Interviewer: What is the starting design, and how does it sit? The target is a DNA polymerase beta domain protein region: MQAIKEQNLKEQVFEFLKTHKDELYEKFGVLHGGFFGSVAKGKEKENSDIDIYVEIEYSRIDLNAYLELIEYLEKAFKRKVDIITSNQLKHMRNHYKQNIIKNEIIHVF
The binder is this nanobody: QVQLQESGGGLVQAGGSLRLSCAVSGIGNPENTLYWYRQAPGKQRELVAIILDPDLLLYADSAKGRFTISRDNTKNTVYLQMDNLKPEDTAVYYCNAFDDLQYYWGQGTQVTVSS

Structure prediction before any mutation:
């Protein structure tokens, strides 16, 4: 238990998504999960948000499940979480930002 | 600059209907995520409905079966059709857009449902 507290945040996010992928699918319809931004680059500050990337199976999610997904992740990481979906990224009009995010994503599952 | 303008609020009797509009300017892409929030006096702002992406529409339990979110791409406008209104629906309604990892808010439109 104590060694887990000393893992950097990047490793913590990676391991959490990896080990909870079945629950993320069953509860929230998450087909694929990853993360990007400052945490993915190892440049986060003490209060940095965590940027999460998801692909969601639409038949399995409603508004309550979407909000619960955010709470689930925020509870796990004790930080605010910003979610972007694969469709939001696909339709992002700022192609420069879109490419930066695509290149930053660490795809966990 | 993204700008959002809500309209269509007003006074209506319980059981009635209103259609709210959220006109979006400064974005050219009608496929952006749009949220409808509401805030009743003395309460926290709450999410009512989302177009999360072009194919995913989500509703709060309080809105399901009564409210319908829709989009008119030719007018860059998102609508919230509110049917069978109840006094509990009285609130200021806000639209909020998420575009390129940034949030943009409108000024709100008042909906008042009398019993």
């Amino acid at each position: 238990m104590q060694a887990i507290k000393e893992q950097n945040l990047k490793e913590q996010v990676f391991e959490f998504l990896k080990t909870h992928k079945d629950e993320l699918y069953e509860k929230f319809g998450v087909l694929h999960g990853g993360f990007f931004g400052s945490v993915a680059k190892g440049k986060e500050k003490e209060n940095s948000d965590i940027d999460i990337y998801v692909e969601i199976e639409y038949s399995r999610i409603d508004l309550n499940a979407y909000l619960e997904l955010i709470e689930y992740l925020e509870k796990a990481f004790k930080r605010k979480v910003d979610i972007i979906t694969s469709n939001q990224l696909k339709h992002m009009r700022n192609h420069y930002k879109q490419n930066i995010i695509k290149n930053e994503i660490i795809h966990v599952f | 600059q993204v700008q959002l303008q809500e309209s269509g609020g007003g006074l209506v009797q319980a059981g009635g209907s209103l259609r709210l509009s959220c006109a979006v300017s400064g974005i050219g892409n009608p496929e952006n995520t749009l949220y409808w929030y509401r805030q009743a006096p003395g309460k926290q702002r709450e999410l009512v409905a989302i177009i999360l992406d072009p194919d995913l529409l989500l509703y709060a339990d309080s809105a399901k079966g009564r409210f319908t979110i829709s989009r008119d791409n030719t007018k860059n406008t998102v609508y919230l059709q509110m049917d069978n209104l109840k006094p509990e629906d009285t609130a200021v309604y806000y639209c909020n857009a998420f575009d390129d990892l940034q949030y943009y808010w409108g000024q709100g439109t008042q909906v008042t449902v009398s019993s």

Designer: Its CDR2 residues I50, L52, L56 and L58 cover a largely hydrophobic target patch including Y58, I61, L63 and Y66, while binder D53 hydrogen-bonds to target Y58. CDR1 reaches target Q88, H91 and R93, and CDR3 meets target K97 and I101. Numbering is sequential along each chain, without an antibody scheme. All structures and binding effects here are computed rather than measured, and may be mistaken.

Interviewer: Is binding better after D99R, in CDR3, or not?

Designer: Not better; it's predicted to be about unchanged. Neither aspartate nor arginine keeps a lasting target contact, which may be why reversing the charge matters little. Elsewhere, binder E31 gains a hydrogen bond to the target backbone and binder N29 loses one. The starting design remains the reference, the best so far, on which each mutant is built.

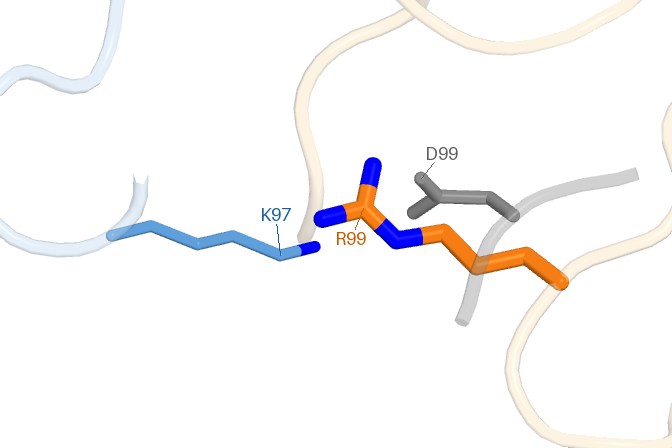
D99R near target K97, with the old binder overlaid on the new pose, the old side chain gray, the new orange and the target blue. The close-ups each come from a single predicted structure, whose polar contacts are dashed; some don't hold up in repeat predictions, and the text doesn't count them.

Interviewer: Is D100F, next door, an upgrade over the reference?

Designer: Yes, it's a predicted upgrade. The aspartate lies against target K97 and bonds to it through its backbone. Phenylalanine instead settles against target I84, Q88 and M92, plausibly burying nonpolar surface. The loop's other contacts shift too: binder F98 and Y103 reach target D82, and binder D99 forms a salt bridge with target K97, though binder L101 leaves target I101. D100F is carried forward.

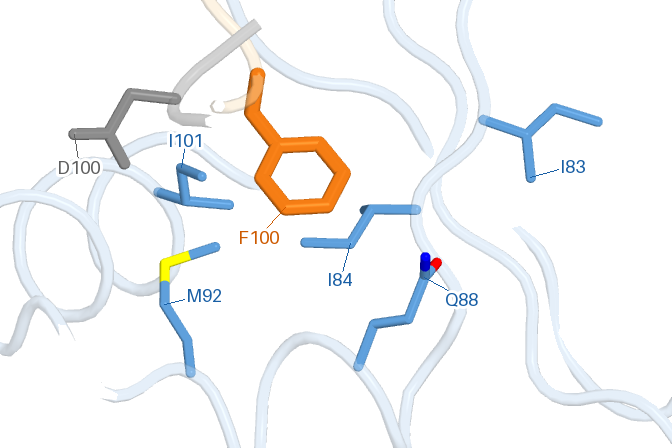
D100F with target I84, Q88 and M92, the old binder overlaid on the new pose.

Interviewer: Would swapping the reference for the CDR2 mutant L52F improve our hit?

Designer: No, it's a large predicted setback. Both side chains touch target Y66, but phenylalanine rests against target Q88 without leucine's backbone hydrogen bond to it. Binder D53 also loses its bonds to target Y58 and N87. The bulkier ring seems to displace the loop, and new packing by binder I50 doesn't compensate.

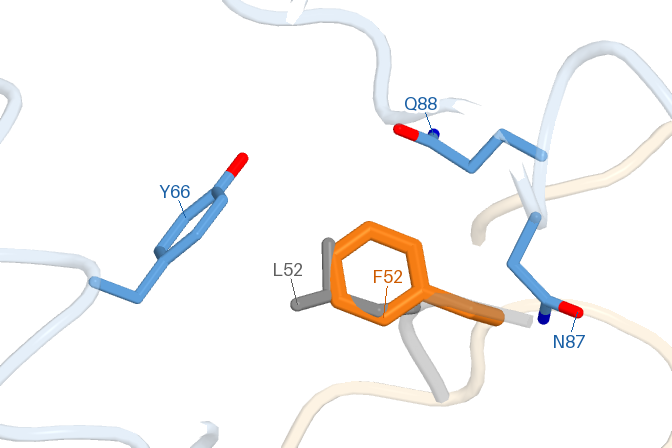
L52F with target Y66, N87 and Q88.

Interviewer: If we swap in the neighbouring D53N, does the binder hold on any differently?

Designer: Yes, it's predicted to lose much of its hold. Aspartate hydrogen-bonds to target Y58 and N87, whereas asparagine only leans on target H91. Binder F100 also comes away from target I84 and Q88. The shapes are similar, so the loss of the charge or of an acceptor oxygen probably matters.

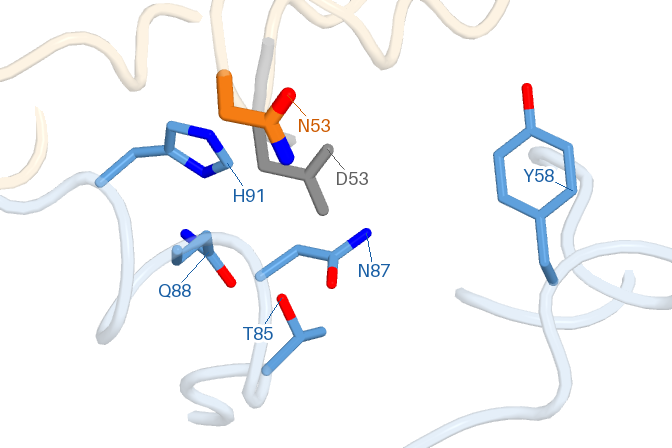
D53N with target Y58, N87, Q88 and H91.

Interviewer: Would you expect P30M, in CDR1, to destabilise the complex?

Designer: No, predicted stability stays about the same. Proline touches target R93 and makes a backbone hydrogen bond to it, while methionine finds no stable partner. Binder I50 gains contact with target Y66, perhaps offsetting that loss. The reference keeps its proline.

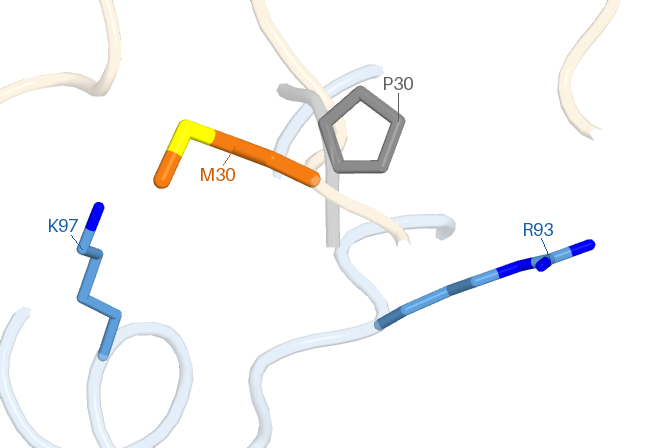
P30M with target R93 and K97.

Interviewer: Rate P54D, in CDR2, as a modification to binding.

Designer: Beneficial, the prediction says. Proline's contact with target H91 goes, and aspartate makes no lasting contact in its place. Binder I50 gains packing against target L63 and Y66, while binder D53 leaves target N87 and binder L56 leaves target I61. Removing the rigid proline may let the loop resettle, but the contacts don't clearly explain the gain. P54D joins D100F in the reference.

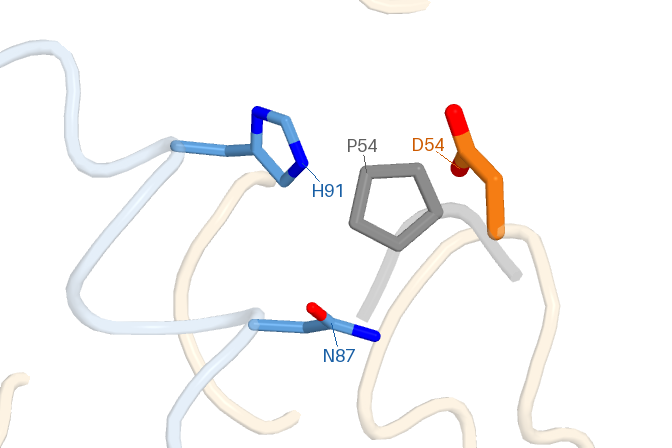
P54D with target N87 and H91.

Interviewer: On this new reference, is binding better after L52F, or not?

Designer: Not. It's predicted to be far worse. Leucine fits against target Y66 and Q88, with a backbone hydrogen bond to the latter. The mutant can't be placed reliably on the target, so crowding by the ring is only a guess.

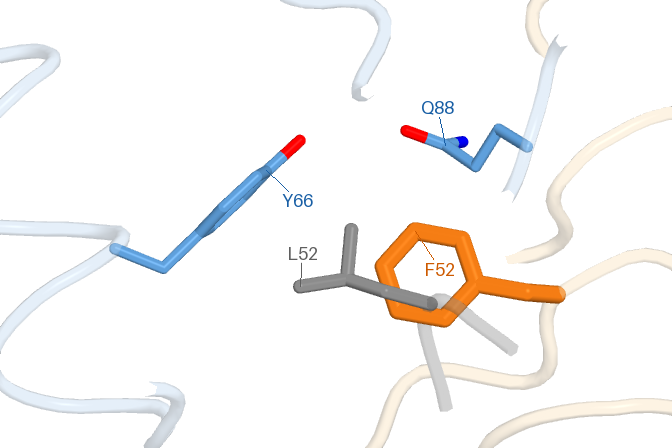
L52F with target Y66 and Q88.

Interviewer: Is E31F, in CDR1, an upgrade?

Designer: No, it's a steep computed downgrade. Glutamate forms a salt bridge with target R93, bonds to the backbone of target R93 and N94, and touches target M92. Phenylalanine only grazes that arginine. A nonpolar ring can't supply those polar bonds, and new contacts from binder N32 and N73 apparently don't replace them.

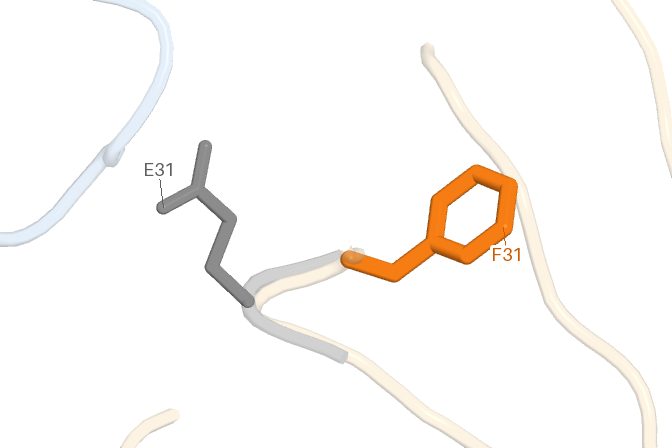
E31F, with the old binder overlaid on the new pose and no target residue near enough to draw.

Interviewer: Would trading the reference for the CDR2 mutant L56H improve our hit?

Designer: No, it's a predicted setback. Histidine lies against target Y58 just as leucine does, but binder D53 loses its hydrogen bond and packing there, and binder L52 loses packing against target Q88. The more polar ring appears to cost binding by disturbing its neighbours.

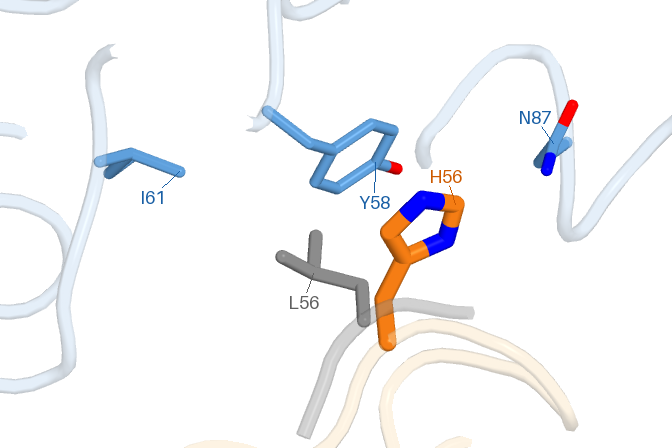
L56H with target Y58, I61 and N87.

Interviewer: With D53V swapped in, does the binder grip the target any differently?

Designer: Yes, its modelled grip weakens. Valine touches target N87 and Q88, but its side chain can't make aspartate's hydrogen bond to target Y58. Binder L52's backbone bond and binder E31's salt bridge also go, despite new CDR1 bonds elsewhere. As with asparagine, losing the tyrosine seems to unsettle the wider interface.

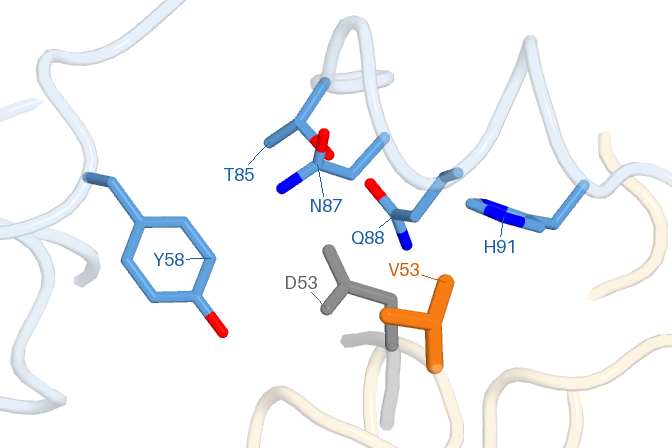
D53V with target Y58, N87 and Q88.

Interviewer: Would you expect F98K, in CDR3, to destabilise the complex?

Designer: Yes, the complex is predicted to be less stable. Phenylalanine rests against target D82, and lysine makes a salt bridge with it instead. However, binder D99 loses its backbone bond to target K97, and binder F100 leaves target I84. The ring may support the loop's shape, which a flexible lysine would do less well.

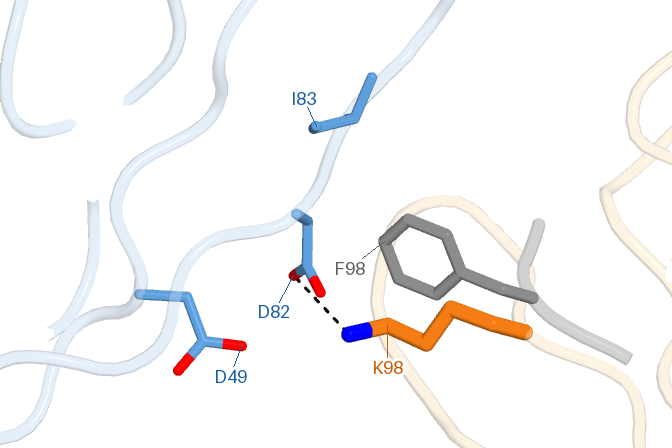
F98K with target D49, D82 and I83.

Interviewer: Rate D53N now that the reference carries P54D.

Designer: Very harmful, by prediction. Asparagine bonds to target N87 and touches target H91, but gives up aspartate's link to target Y58. Binder L52 loses both its packing against target Y66 and its backbone bond to target Q88. A hydrogen bond to a different partner appears to be no substitute.

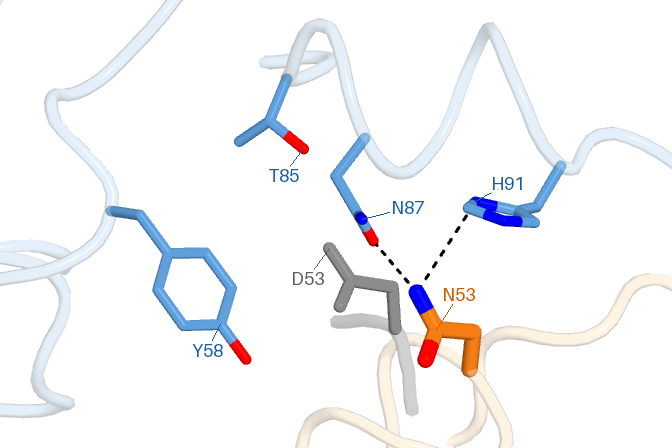
D53N with target Y58, N87 and H91.

Interviewer: Is binding better after L58F, in CDR2, or not?

Designer: Not. It's computed to be worse. Phenylalanine keeps leucine's contacts with target D62, L63 and Y66 and adds target I61. Nothing is lost elsewhere, so the contacts don't explain this result.

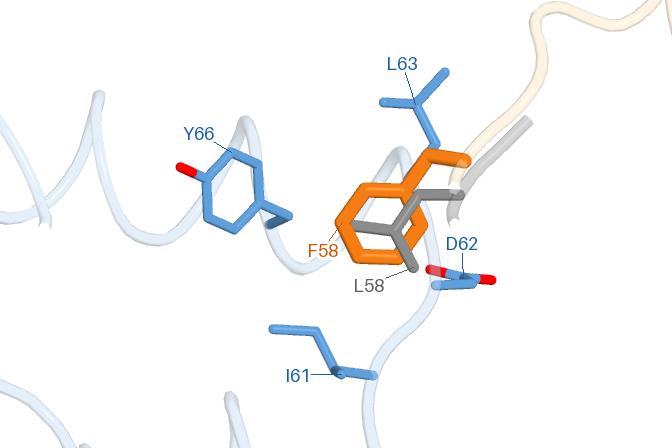
L58F with target I61, D62, L63 and Y66.

Interviewer: Is N29D, in CDR1, an upgrade over the reference?

Designer: Yes, it's a predicted upgrade. Asparagine touches and hydrogen-bonds to target R93. Aspartate bonds to that residue's backbone, and binder P30 now lies against the arginine. A carboxylate is a good acceptor for a backbone NH, and its negative charge probably suits this positive stretch of the target. N29D is carried forward with P54D and D100F.

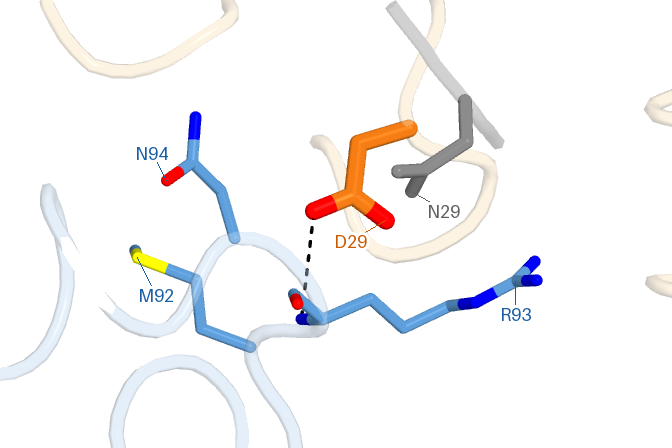
N29D with target M92, R93 and N94.

Interviewer: Would replacing this reference with its L52F mutant improve our hit?

Designer: No, it's a large predicted setback. Leucine still has its packing against target Y66 and Q88 and its backbone bond, while the mutant again yields no trustworthy arrangement. The same outcome on different references suggests a poor local fit for the ring.

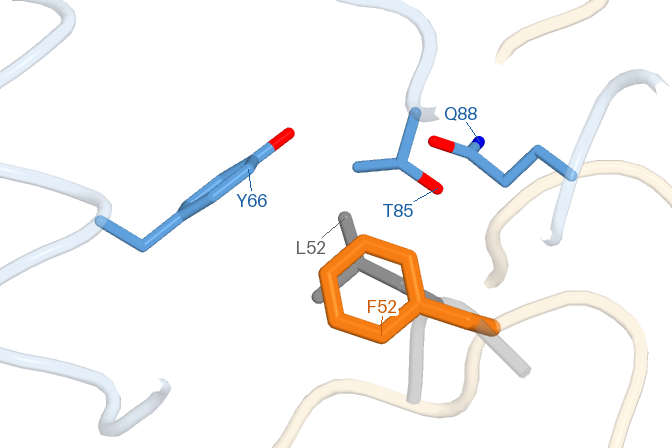
L52F with target Y66, T85 and Q88.

Interviewer: If we swap in L56H here, does the binder hold on any differently?

Designer: Yes, it's predicted to lose some hold. Either side chain touches target Y58, but with histidine, binder D53 again parts from that tyrosine. A new salt bridge between binder E31 and target K97 seems too little to make up for it.

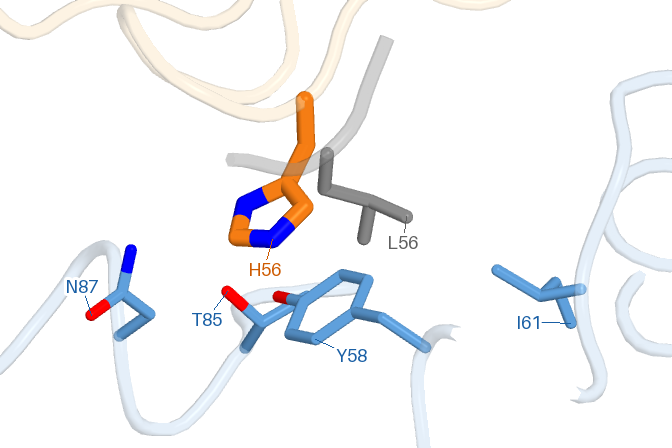
L56H with target Y58, I61, T85 and N87.

Interviewer: Would you expect Y103N, in CDR3, to destabilise the complex?

Designer: Yes, modelled stability falls. Tyrosine lies against target D82 and hydrogen-bonds to it, whereas asparagine merely brushes target K80. Asparagine can donate a hydrogen bond too, but is probably too short to reach the same partner.

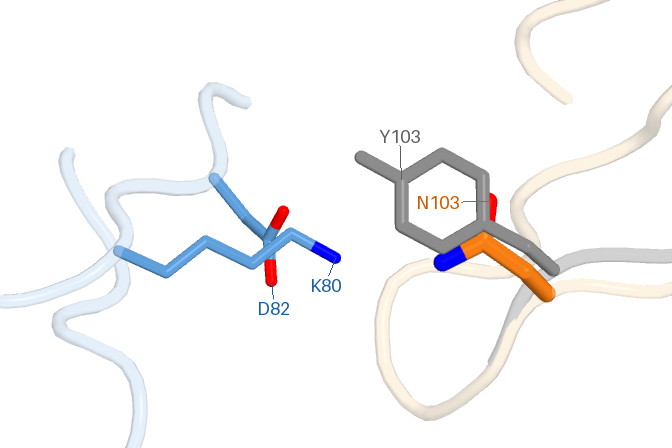
Y103N with target K80 and D82.

Interviewer: Rate F98K with N29D in place.

Designer: Very harmful, the prediction says. Lysine again replaces the ring's packing against target D82 with a salt bridge. Binder L52 and F100 both lose packing against target Q88, with F100 now touching target K97, and binder D99 loses its backbone bond. The charge pair seems to come at the expense of the surrounding fit.

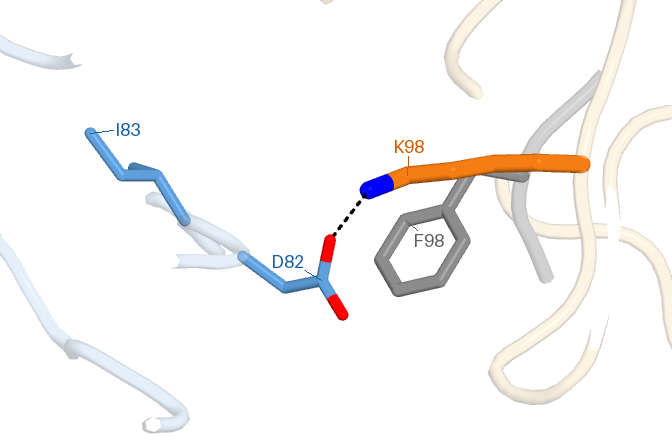
F98K with target D82 and I83.

Interviewer: Which design comes out best overall?

Designer: N29D+P54D+D100F, predicted to bind far better than the start, with a confidently modelled interface. Its sequence is: QVQLQESGGGLVQAGGSLRLSCAVSGIGDPENTLYWYRQAPGKQRELVAIILDDDLLLYADSAKGRFTISRDNTKNTVYLQMDNLKPEDTAVYYCNAFDFLQYYWGQGTQVTVSS

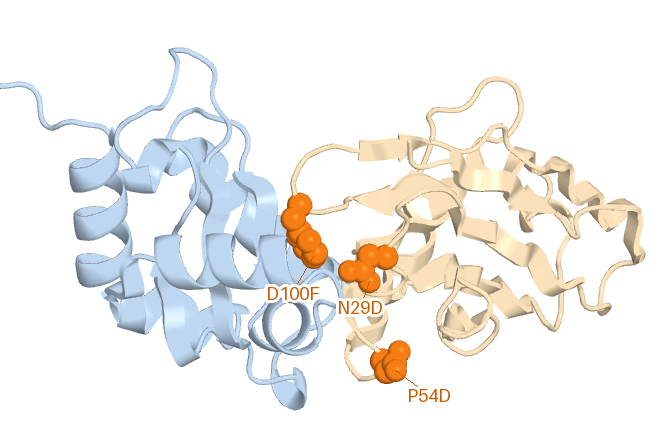
The whole final complex, with the target pale blue, the binder pale orange and the side chains of N29D+P54D+D100F as orange spheres.

Interviewer: So what does this target want from a binder?

Designer: In CDR3, the predictions favor aromatics: binder F100 against target I84, Q88 and M92, and binder F98 and Y103 against target D82. In CDR1, they favor the acidic D29 and E31 beside target R93. In CDR2, they favor leucines at 52, 56 and 58, which join binder I50 over target Y58, L63 and Y66, and an aspartate at 53 to hydrogen-bond to target Y58. Aspartate also beats proline at binder position 54, without a lasting contact of its own.

On the binder, they argue against phenylalanine at 31, 52 or 58, asparagine or valine at 53, histidine at 56, lysine at 98 and asparagine at 103. They also favor judging a mutation by its whole neighbourhood, since even a new salt bridge can come with weaker predicted binding when nearby residues lose their contacts.